# Antibody Fv replacements against a DUF3144 domain-containing protein

Target, a DUF3144 domain-containing protein: MSDAEQHKYCTNKFIELANQLKGENIDTTLISGALMTASGIYSTYVAAGNDGALEPSGVEKVVTLYRRTLEHHQKVKRSQLEGASAGEGDGGQWSGTES

Starting Fv, numbered sequentially along each chain: VH: QVQLVESGGGVVKPGGSLRVSCVVSGFSIFRYEMHWVRQAPGKGLEWVSSIEPFTGIPNYAESVKGRFTISRDNAKNSLYLQMNSLRAEDTAVYYCARDGPLFGKDDDDGPWGQGTLVTVSS VL: QAVVTQPPSVSGAPGQRVIISCTGSGSSEFARNDVHWYQQLPGTAPKLLIYGNNKRASGVPDRFSGSKSGTSASLAITGLQAEDEADYYCQSDDYIRGLVFGGGTKLTVL

Structure prediction before any mutation:
């Protein structure tokens, strides 16, 4: 499995878990916050191991990637609204796939 | 052995189109921010475009927005720059460059290719 | 309007020390972000010298050093040699505008 295939697989698994937690009646704001916390913890582990910390420039790189990812999804959402009626509920399921 | 090899440069008339390519080896293009940087003859370096690791989100310098499109093919380990509506000021050597790793691992940092020349001339 | 400014040229004799400055203006991002330095010999692609403000790239001699304070960064070259004659570029990461290069500094070894 290529890196891109493995990355897509992992992304979909995280979304599946988030949807499962929502189905257990855990608030989506709390789930979203937990995903951000988990990402920060794991990014630190990958970059610096169990005994290290990111330098400020490493923190900035990670934050920038997340910000750009989030901004991109807003562009996608705005494009969908221009082509369709508004009215998506707060309970919409995230499809993590991008080809 | 990390290598980046640009190709596809040539002579094109104003208003024309050209696609330059960069084939990489020794690393996965999916895992790194990749850049196009250009240098007009006798001038300094100018950032043109980047594509983010993982997500593949593109970014562009204001001077090329709407005319240039960066893309990658992860299966071919290749980076592309589609250049449309070319102008004389786009004449430059185009370099492909890798940024450092996202999570700070000790790799050789910031290798560049040798460049491919694009000449926009009547 | 954010720019990164370098002197257009510097010179020194063999064995001397030279400093090439790199100054950010019009943006607070310069102070927060790393500065990198590249050497470009005539007719070649740029080669990374210094990354993360002060870390030498692989194979770069310790007579090359970098530093950064606030809106100013410096590349110092000690024990100047004839082969150091090149163009030198600083580059700031600007996560809003992309990479920002200085205009380049031509180093002449007298």
């Amino acid at each position: 499995m290529s890196d891109a295939e493995q990355h897509k697989y992992c992304t979909n698994k995280f979304i599946e878990l988030a949807n499962q937690l929502k189905g257990e009646n855990i608030d989506t704001t709390l789930i979203s916050g937990a995903l951000m916390t988990a990402s920060g913890i794991y990014s630190t582990y990958v970059a610096a191991g169990n005994d290290g910390a990111l330098e400020p420039s490493g923190v900035e790189k990670v934050v920038t990637l997340y910000r750009r990812t989030l901004e991109h999804h807003q562009k996608v959402k705005r494009s969908q609204l221009e082509g369709a009626s508004a009215g998506e509920g707060d309970g919409g399921q995230w499809s993590g796939t991008e080809s | 052995q990390v290598q980046l090899v640009e190709s596809g440069g040539g002579v094109v008339k104003p208003g024309g189109s050209l696609r330059v390519s960069c084939v990489v080896s020794g690393f996965s293009i999916f895992r790194y921010e990749m850049h196009w940087v250009r240098q007009a003859p006798g001038k300094g370096l100018e950032w043109v475009s980047s594509i983010e690791p993982f997500t593949g989100i593109p970014n562009y310098a204001e001077s090329v927005k709407g005319r240039f499109t960066i893309s990658r093919d992860n299966a071919k380990n290749s980076l592309y720059l589609q250049m449309n509506s070319l102008r004389a000021e786009d004449t430059a050597v185009y370099y492909c460059a890798r940024d450092g790793p996202l999570f700070g691992k000790d790799d050789d940092d910031g290798p560049w290719g040798q460049g491919t020349l694009v000449t926009v001339s009547s | 309007q954010a720019v990164v400014t370098q002197p257009p040229s510097v010179s020194g004799a063999p064995g001397q020390r030279v400093i090439i400055s790199c100054t950010g203006s019009g943006s607070s991002e310069f102070a927060r972000n790393d500065v990198h330095w590249y050497q470009q010999l005539p007719g070649t692609a740029p080669k990374l010298l210094i990354y993360g403000n002060n870390k030498r790239a692989s194979g770069v001699p310790d007579r090359f050093s970098g530093s950064k304070s606030g809106t100013s960064a410096s590349l110092a070259i000690t024990g100047l040699q004839a082969e150091d004659e090149a163009d030198y570029y600083c580059q700031s990461d600007d996560y809003i505008r992309g990479l920002v290069f200085g205009g380049g500094t031509k180093l002449t070894v007298l």

All structures and binding outcomes here were computed rather than measured.

## 1. Heavy-chain R31N

Arg31, in CDR-H1, formed a salt bridge with target Asp3. With asparagine there, the complex was predicted to form less readily, so the starting design stayed. Asn31 still hydrogen-bonded to Asp3 but probably could not replace the charge attraction. Light-chain Lys55 also lost its salt bridge to target Glu55.

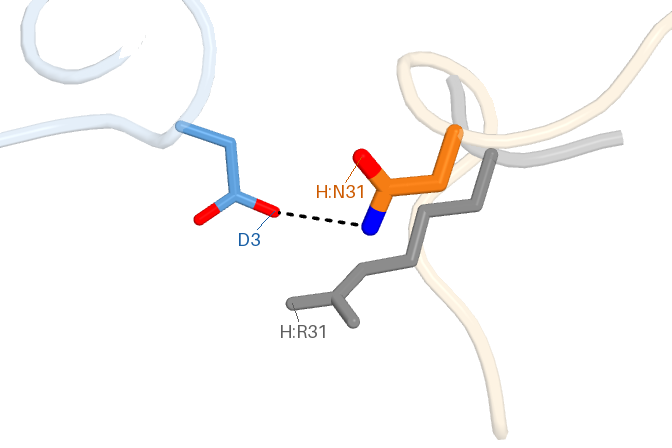
Heavy-chain R31N beside target Asp3, with the old side chain gray, the new one orange and target residues blue. Throughout, dashed lines are the polar contacts of just the one model drawn; some don't hold up in repeat predictions, and the text doesn't count them.

## 2. Heavy-chain F103Q

Phe103, in CDR-H3, packed against target Ser43, Val46, Ala47 and Val62. The glutamine mutant matched the starting design in predicted binding and was not kept. Gln103 still reached Val46 and Ala47, suggesting that an aromatic ring was dispensable here.

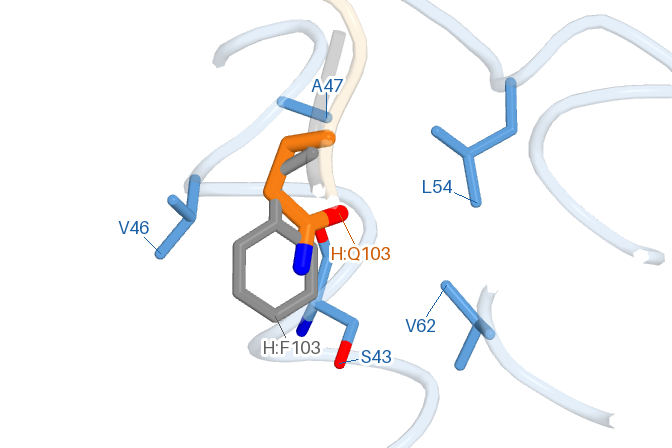
Heavy-chain F103Q with target Ser43, Val46, Ala47 and Val62.

## 3. Light-chain R32Y

Arg32, in CDR-L1, formed a salt bridge with target Glu60. Tyrosine undermined the modelled interaction and was dropped. Tyr32 made no steady target contact, so the lost charge pair apparently went uncompensated.

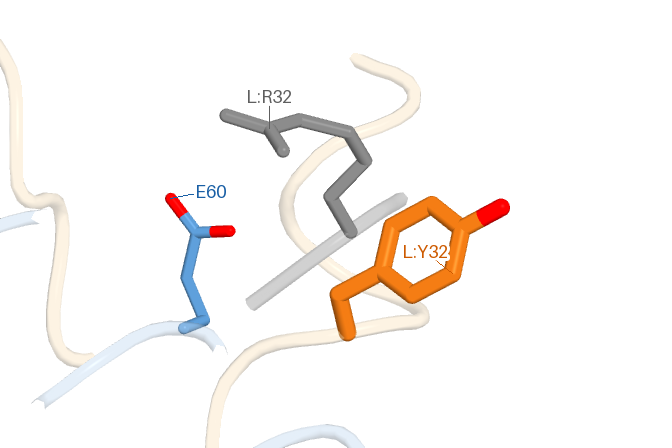
Light-chain R32Y beside target Glu60.

## 4. Heavy-chain E52D

Glu52, in CDR-H2, packed against target Leu65 and Arg68 and formed a salt bridge with the latter. With aspartate, the complex was predicted to form more readily, making this the best design so far. Asp52 retained the bridge and the Leu65 contact. Its shorter, less flexible side chain may have held the charge in place at lower cost.

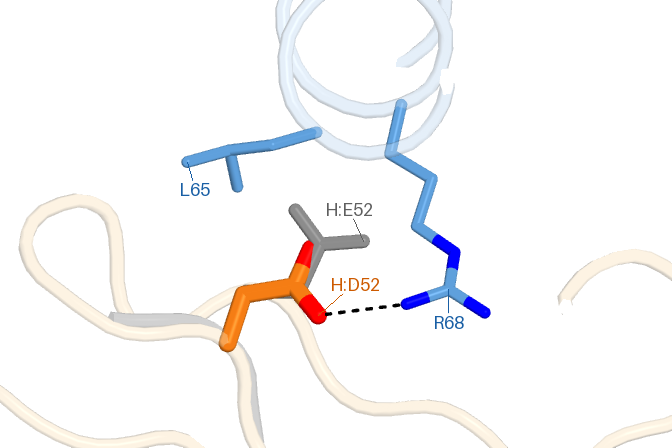
Heavy-chain E52D with target Leu65 and Arg68.

## 5. Heavy-chain T55S, L102W, F103W and G104S

In CDR-H2, Thr55 grazed target Thr69. In CDR-H3, Leu102 packed against target Lys61 and Leu65, Phe103 covered Ser43, Val46 and Val62, and Gly104 brushed Ala47. This mutant outperformed the best design so far in predicted binding, and all four replacements were carried forward.

Trp102 packed against target Ser43, Val62 and Leu65 and hydrogen-bonded to the Ser43 backbone, while Trp103 rested on Val46. Ser55 made only glancing contacts and Ser104 no steady ones. An indole offers both a broad nonpolar face and a hydrogen-bond donor, which plausibly suited this patch, but no replacement could be credited alone.

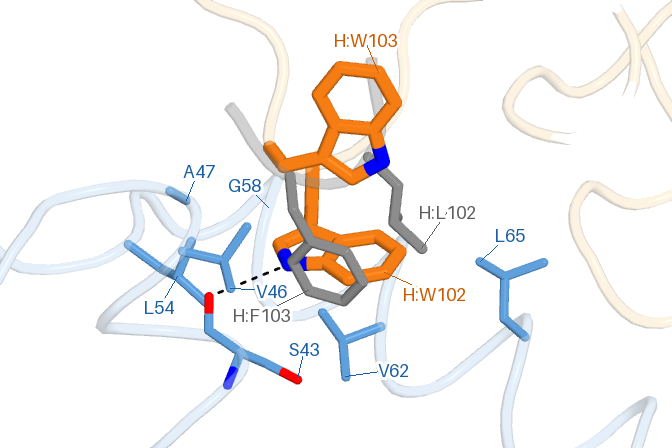
Heavy-chain L102W and F103W with target Ser43, Val46, Val62 and Leu65.

## 6. Light-chain E29S

Glu29, in CDR-L1, had started near the like-charged target Glu60 but now made no steady contact. Serine left the modelled interaction undisturbed and was not kept. Ser29 made no steady contact either, suggesting that any repulsion had mattered little.

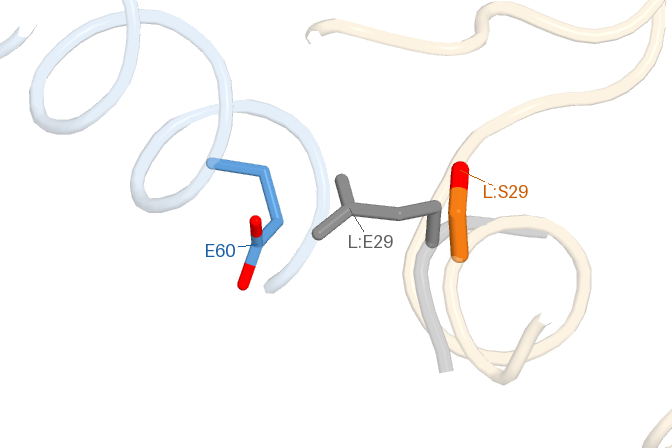
Light-chain E29S near target Glu60.

## 7. Heavy-chain R31Y, G56L, I57Q and P101S

Arg31 paired with target Asp3, Ile57 packed against target His72, Pro101 grazed target Lys61, and Gly56 had no steady contact. With these replacements, the complex was predicted to form far less readily, and none was kept.

Tyr31 only packed against Asp3, Gln57 stayed on His72, and Leu56 and Ser101 touched the target lightly. Heavy-chain Gly100 lost its backbone hydrogen bond to Lys61. Losing the salt bridge probably contributed, as with R31N, and replacing glycine and proline may have disturbed the loops.

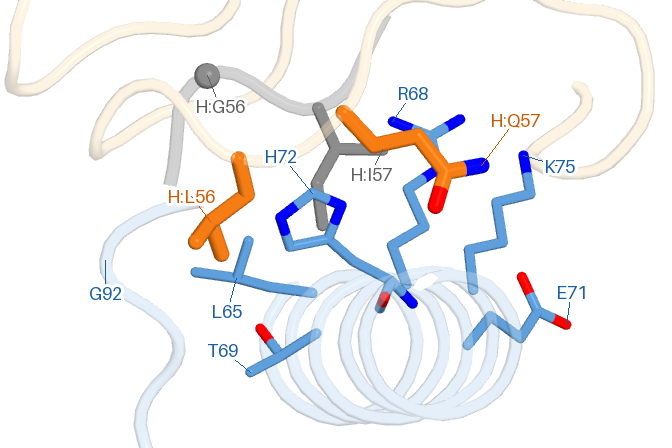
Heavy-chain I57Q and G56L with target Leu65, Thr69 and His72.

## 8. Heavy-chain F30R, D52Y and S55A with light-chain R32T

Heavy-chain Phe30 packed against target Asp3, Ala4 and His7, and Ser55 grazed target Thr69 and Trp94. Heavy-chain Asp52 and light-chain Arg32 formed salt bridges with target Arg68 and Glu60, respectively. The mutant fell far short of the best design so far in predicted binding and was dropped.

Arg30 gained a salt bridge to Asp3 and a hydrogen bond to His7, and Ala55 packed against Trp94. Tyr52 and Thr32 still touched their partners but could not pair charges, and heavy-chain Glu33 also lost its bridge to Arg68. These losses probably outweighed the gains.

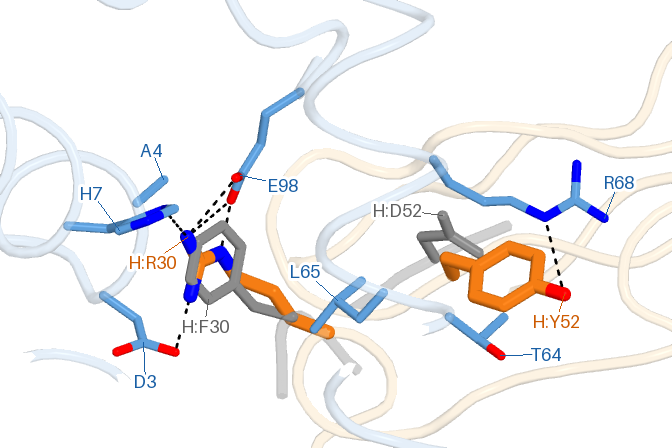
Heavy-chain F30R and D52Y with target Asp3, Ala4, His7, Leu65 and Arg68.

## 9. Heavy-chain D52A, P53V, W102L and W103F

Asp52 paired with target Arg68, Pro53 packed against target Leu65, and the tryptophans covered target Ser43, Val46, Val62 and Leu65. The replacements severely undermined the modelled interaction and were discarded.

Ala52 barely reached Arg68, while Val53 stayed on Leu65. Leu102 and Phe103, the starting residues, still packed against the target, but the hydrogen bond to Ser43 was gone. Losing both that bond and the salt bridge was a likely cause.

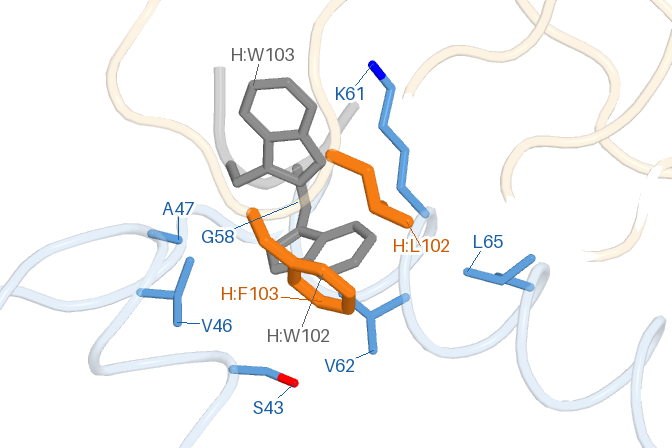
Heavy-chain W102L and W103F with target Ser43, Val46, Lys61, Val62 and Leu65.

## 10. Heavy-chain F30Y

Phe30, in CDR-H1, lay against target Asp3, Ala4 and His7. With tyrosine, the complex was predicted to form less readily, so phenylalanine stayed. Tyr30 kept that packing and added a hydrogen bond to His7, while heavy-chain Asn59 lost contact with target Arg68. The contacts did not clearly explain the result.

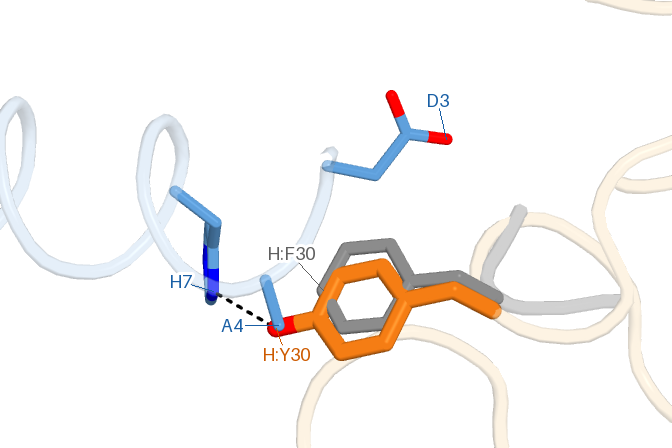
Heavy-chain F30Y with target Asp3, Ala4 and His7.

## 11. Heavy-chain F30I

Isoleucine replaced the same ring on target Asp3, Ala4 and His7. This mutant underperformed the best design so far in predicted binding and was dropped. Ile30 no longer reached His7 and the pose shifted, suggesting that a branched aliphatic side chain fitted less well than the flat ring.

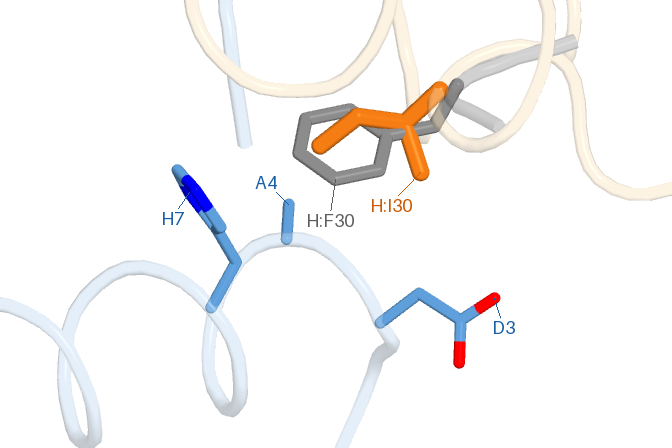
Heavy-chain F30I with target Asp3, Ala4 and His7.

## 12. Heavy-chain S28H, F54Q, G100D and W102T

Ser28 hydrogen-bonded to target Asp3, and Phe54 packed against target His7. The Gly100 backbone bonded to target Lys61, and Trp102 covered target Ser43, Val62 and Leu65. The replacements greatly weakened the modelled interaction, and none was kept.

Gln54 gained a hydrogen bond to His7, but His28 only brushed Asp3, and Asp100 and Thr102 only grazed Lys61. Threonine was probably too small to fill the tryptophan's site, though the other lost bonds may have mattered too.

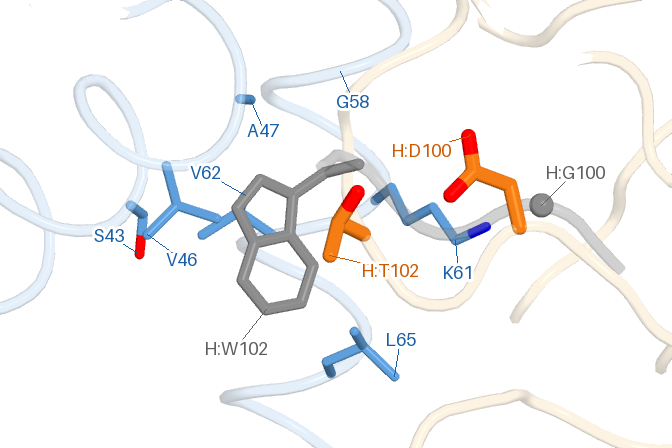
Heavy-chain W102T and G100D with target Ser43, Lys61, Val62 and Leu65.

## 13. Heavy-chain F30P

Proline replaced the phenylalanine spanning target Asp3, Ala4 and His7. The complex was predicted to form less readily, and Phe30 again stayed. Pro30 reached only Asp3, and light-chain Tyr95 lost contact with target Thr64. Reduced packing probably contributed, although F30Y had shown that coverage alone was not enough.

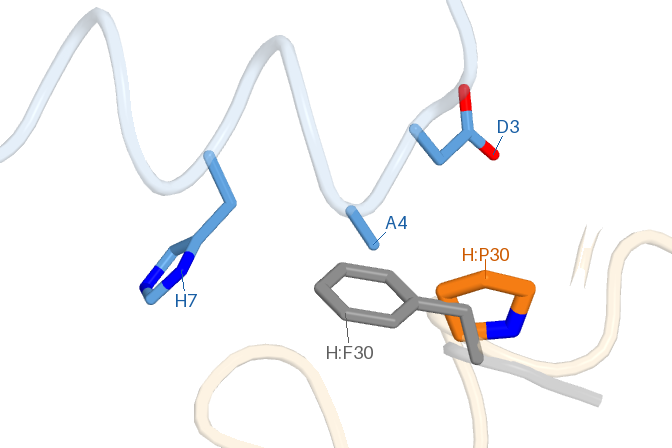
Heavy-chain F30P with target Asp3, Ala4 and His7.

## 14. Light-chain Y95G

Tyr95, in CDR-L3, packed against target Thr64 and Arg67. The glycine mutant equalled the best design so far in predicted binding and was not adopted. Gly95 barely reached either residue, so the ring's packing appeared to contribute little.

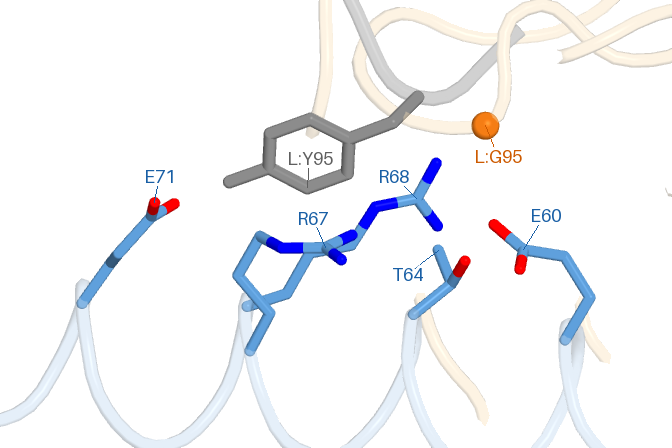
Light-chain Y95G with target Thr64 and Arg67.

## 15. Heavy-chain E33K

Glu33, in CDR-H1, formed a salt bridge with target Arg68. Lysine reinforced the modelled interaction, and this mutant became the best design so far.

Lys33 made no steady target contact, but CDR-H2 gained several: Asp52 packed against Arg68, the Pro58 backbone hydrogen-bonded to it, and Phe54 packed against target Leu65. Removing a competing acid may have let Arg68 settle against that loop.

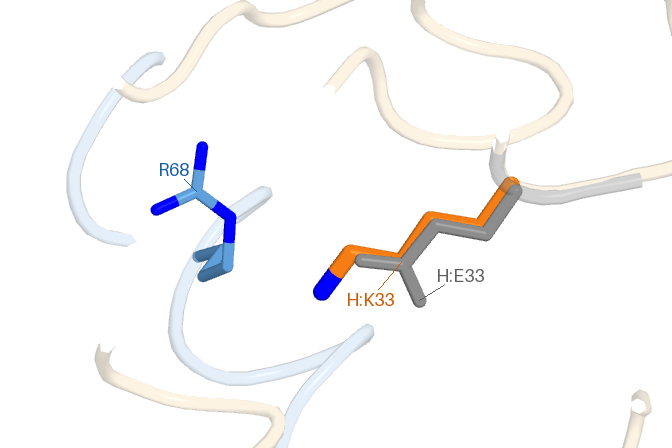
Heavy-chain E33K near target Arg68.

## 16. Heavy-chain K105T

Lys105, in CDR-H3, hydrogen-bonded to the backbone of target Ala47. With threonine, the complex was predicted to form just as readily, and lysine stayed. Thr105 made no steady contact, but heavy-chain Trp103 gained packing against Ala47, perhaps offsetting the loss.

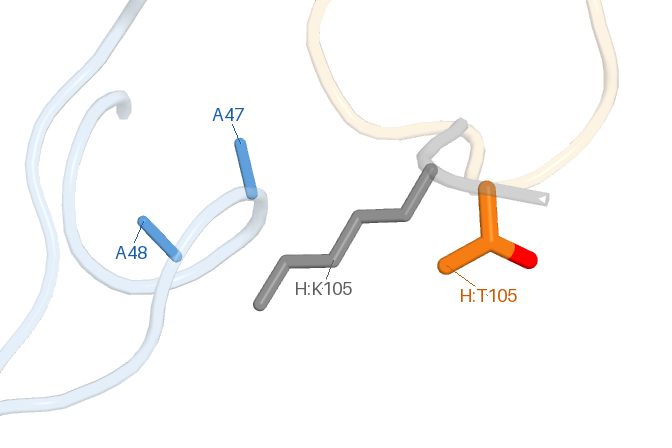
Heavy-chain K105T with target Ala47 and Ala48.

## The resulting design and what the target wants

The best design overall was mutant 15, carrying heavy-chain E33K, E52D, T55S, L102W, F103W and G104S. Its interface was modelled confidently, and its predicted binding was far better than the starting design's.

Final sequence: VH: QVQLVESGGGVVKPGGSLRVSCVVSGFSIFRYKMHWVRQAPGKGLEWVSSIDPFSGIPNYAESVKGRFTISRDNAKNSLYLQMNSLRAEDTAVYYCARDGPWWSKDDDDGPWGQGTLVTVSS VL: QAVVTQPPSVSGAPGQRVIISCTGSGSSEFARNDVHWYQQLPGTAPKLLIYGNNKRASGVPDRFSGSKSGTSASLAITGLQAEDEADYYCQSDDYIRGLVFGGGTKLTVL

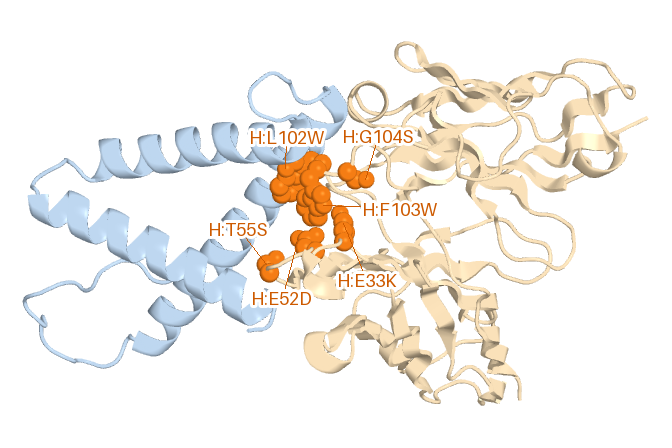
The final complex, with the target pale blue, the binder pale orange and side chains that differ from the start as orange spheres.

At the target's N-terminal helix, the predictions favored heavy-chain Phe30 against Asp3, Ala4 and His7, with Arg31 supplying a positive charge for Asp3. At target Arg68, they favored a short acid at heavy-chain 52 and lysine over a second acid at 33. They also favored light-chain Arg32 beside target Glu60, although the final model showed packing there rather than a salt bridge.

Around target Ser43, Val62 and Leu65, they favored a large hydrogen-bonding aromatic, heavy-chain Trp102, though it was never tested alone. Heavy-chain 103 and 105 and light-chain 29 and 95 tolerated the single replacements tried.

The predictions argued against neutralizing heavy-chain 31 or light-chain 32 and against replacing heavy-chain Phe30, even with tyrosine. On evidence from combined replacements only, they also disfavored removing the acid at heavy-chain 52 or shrinking heavy-chain 102.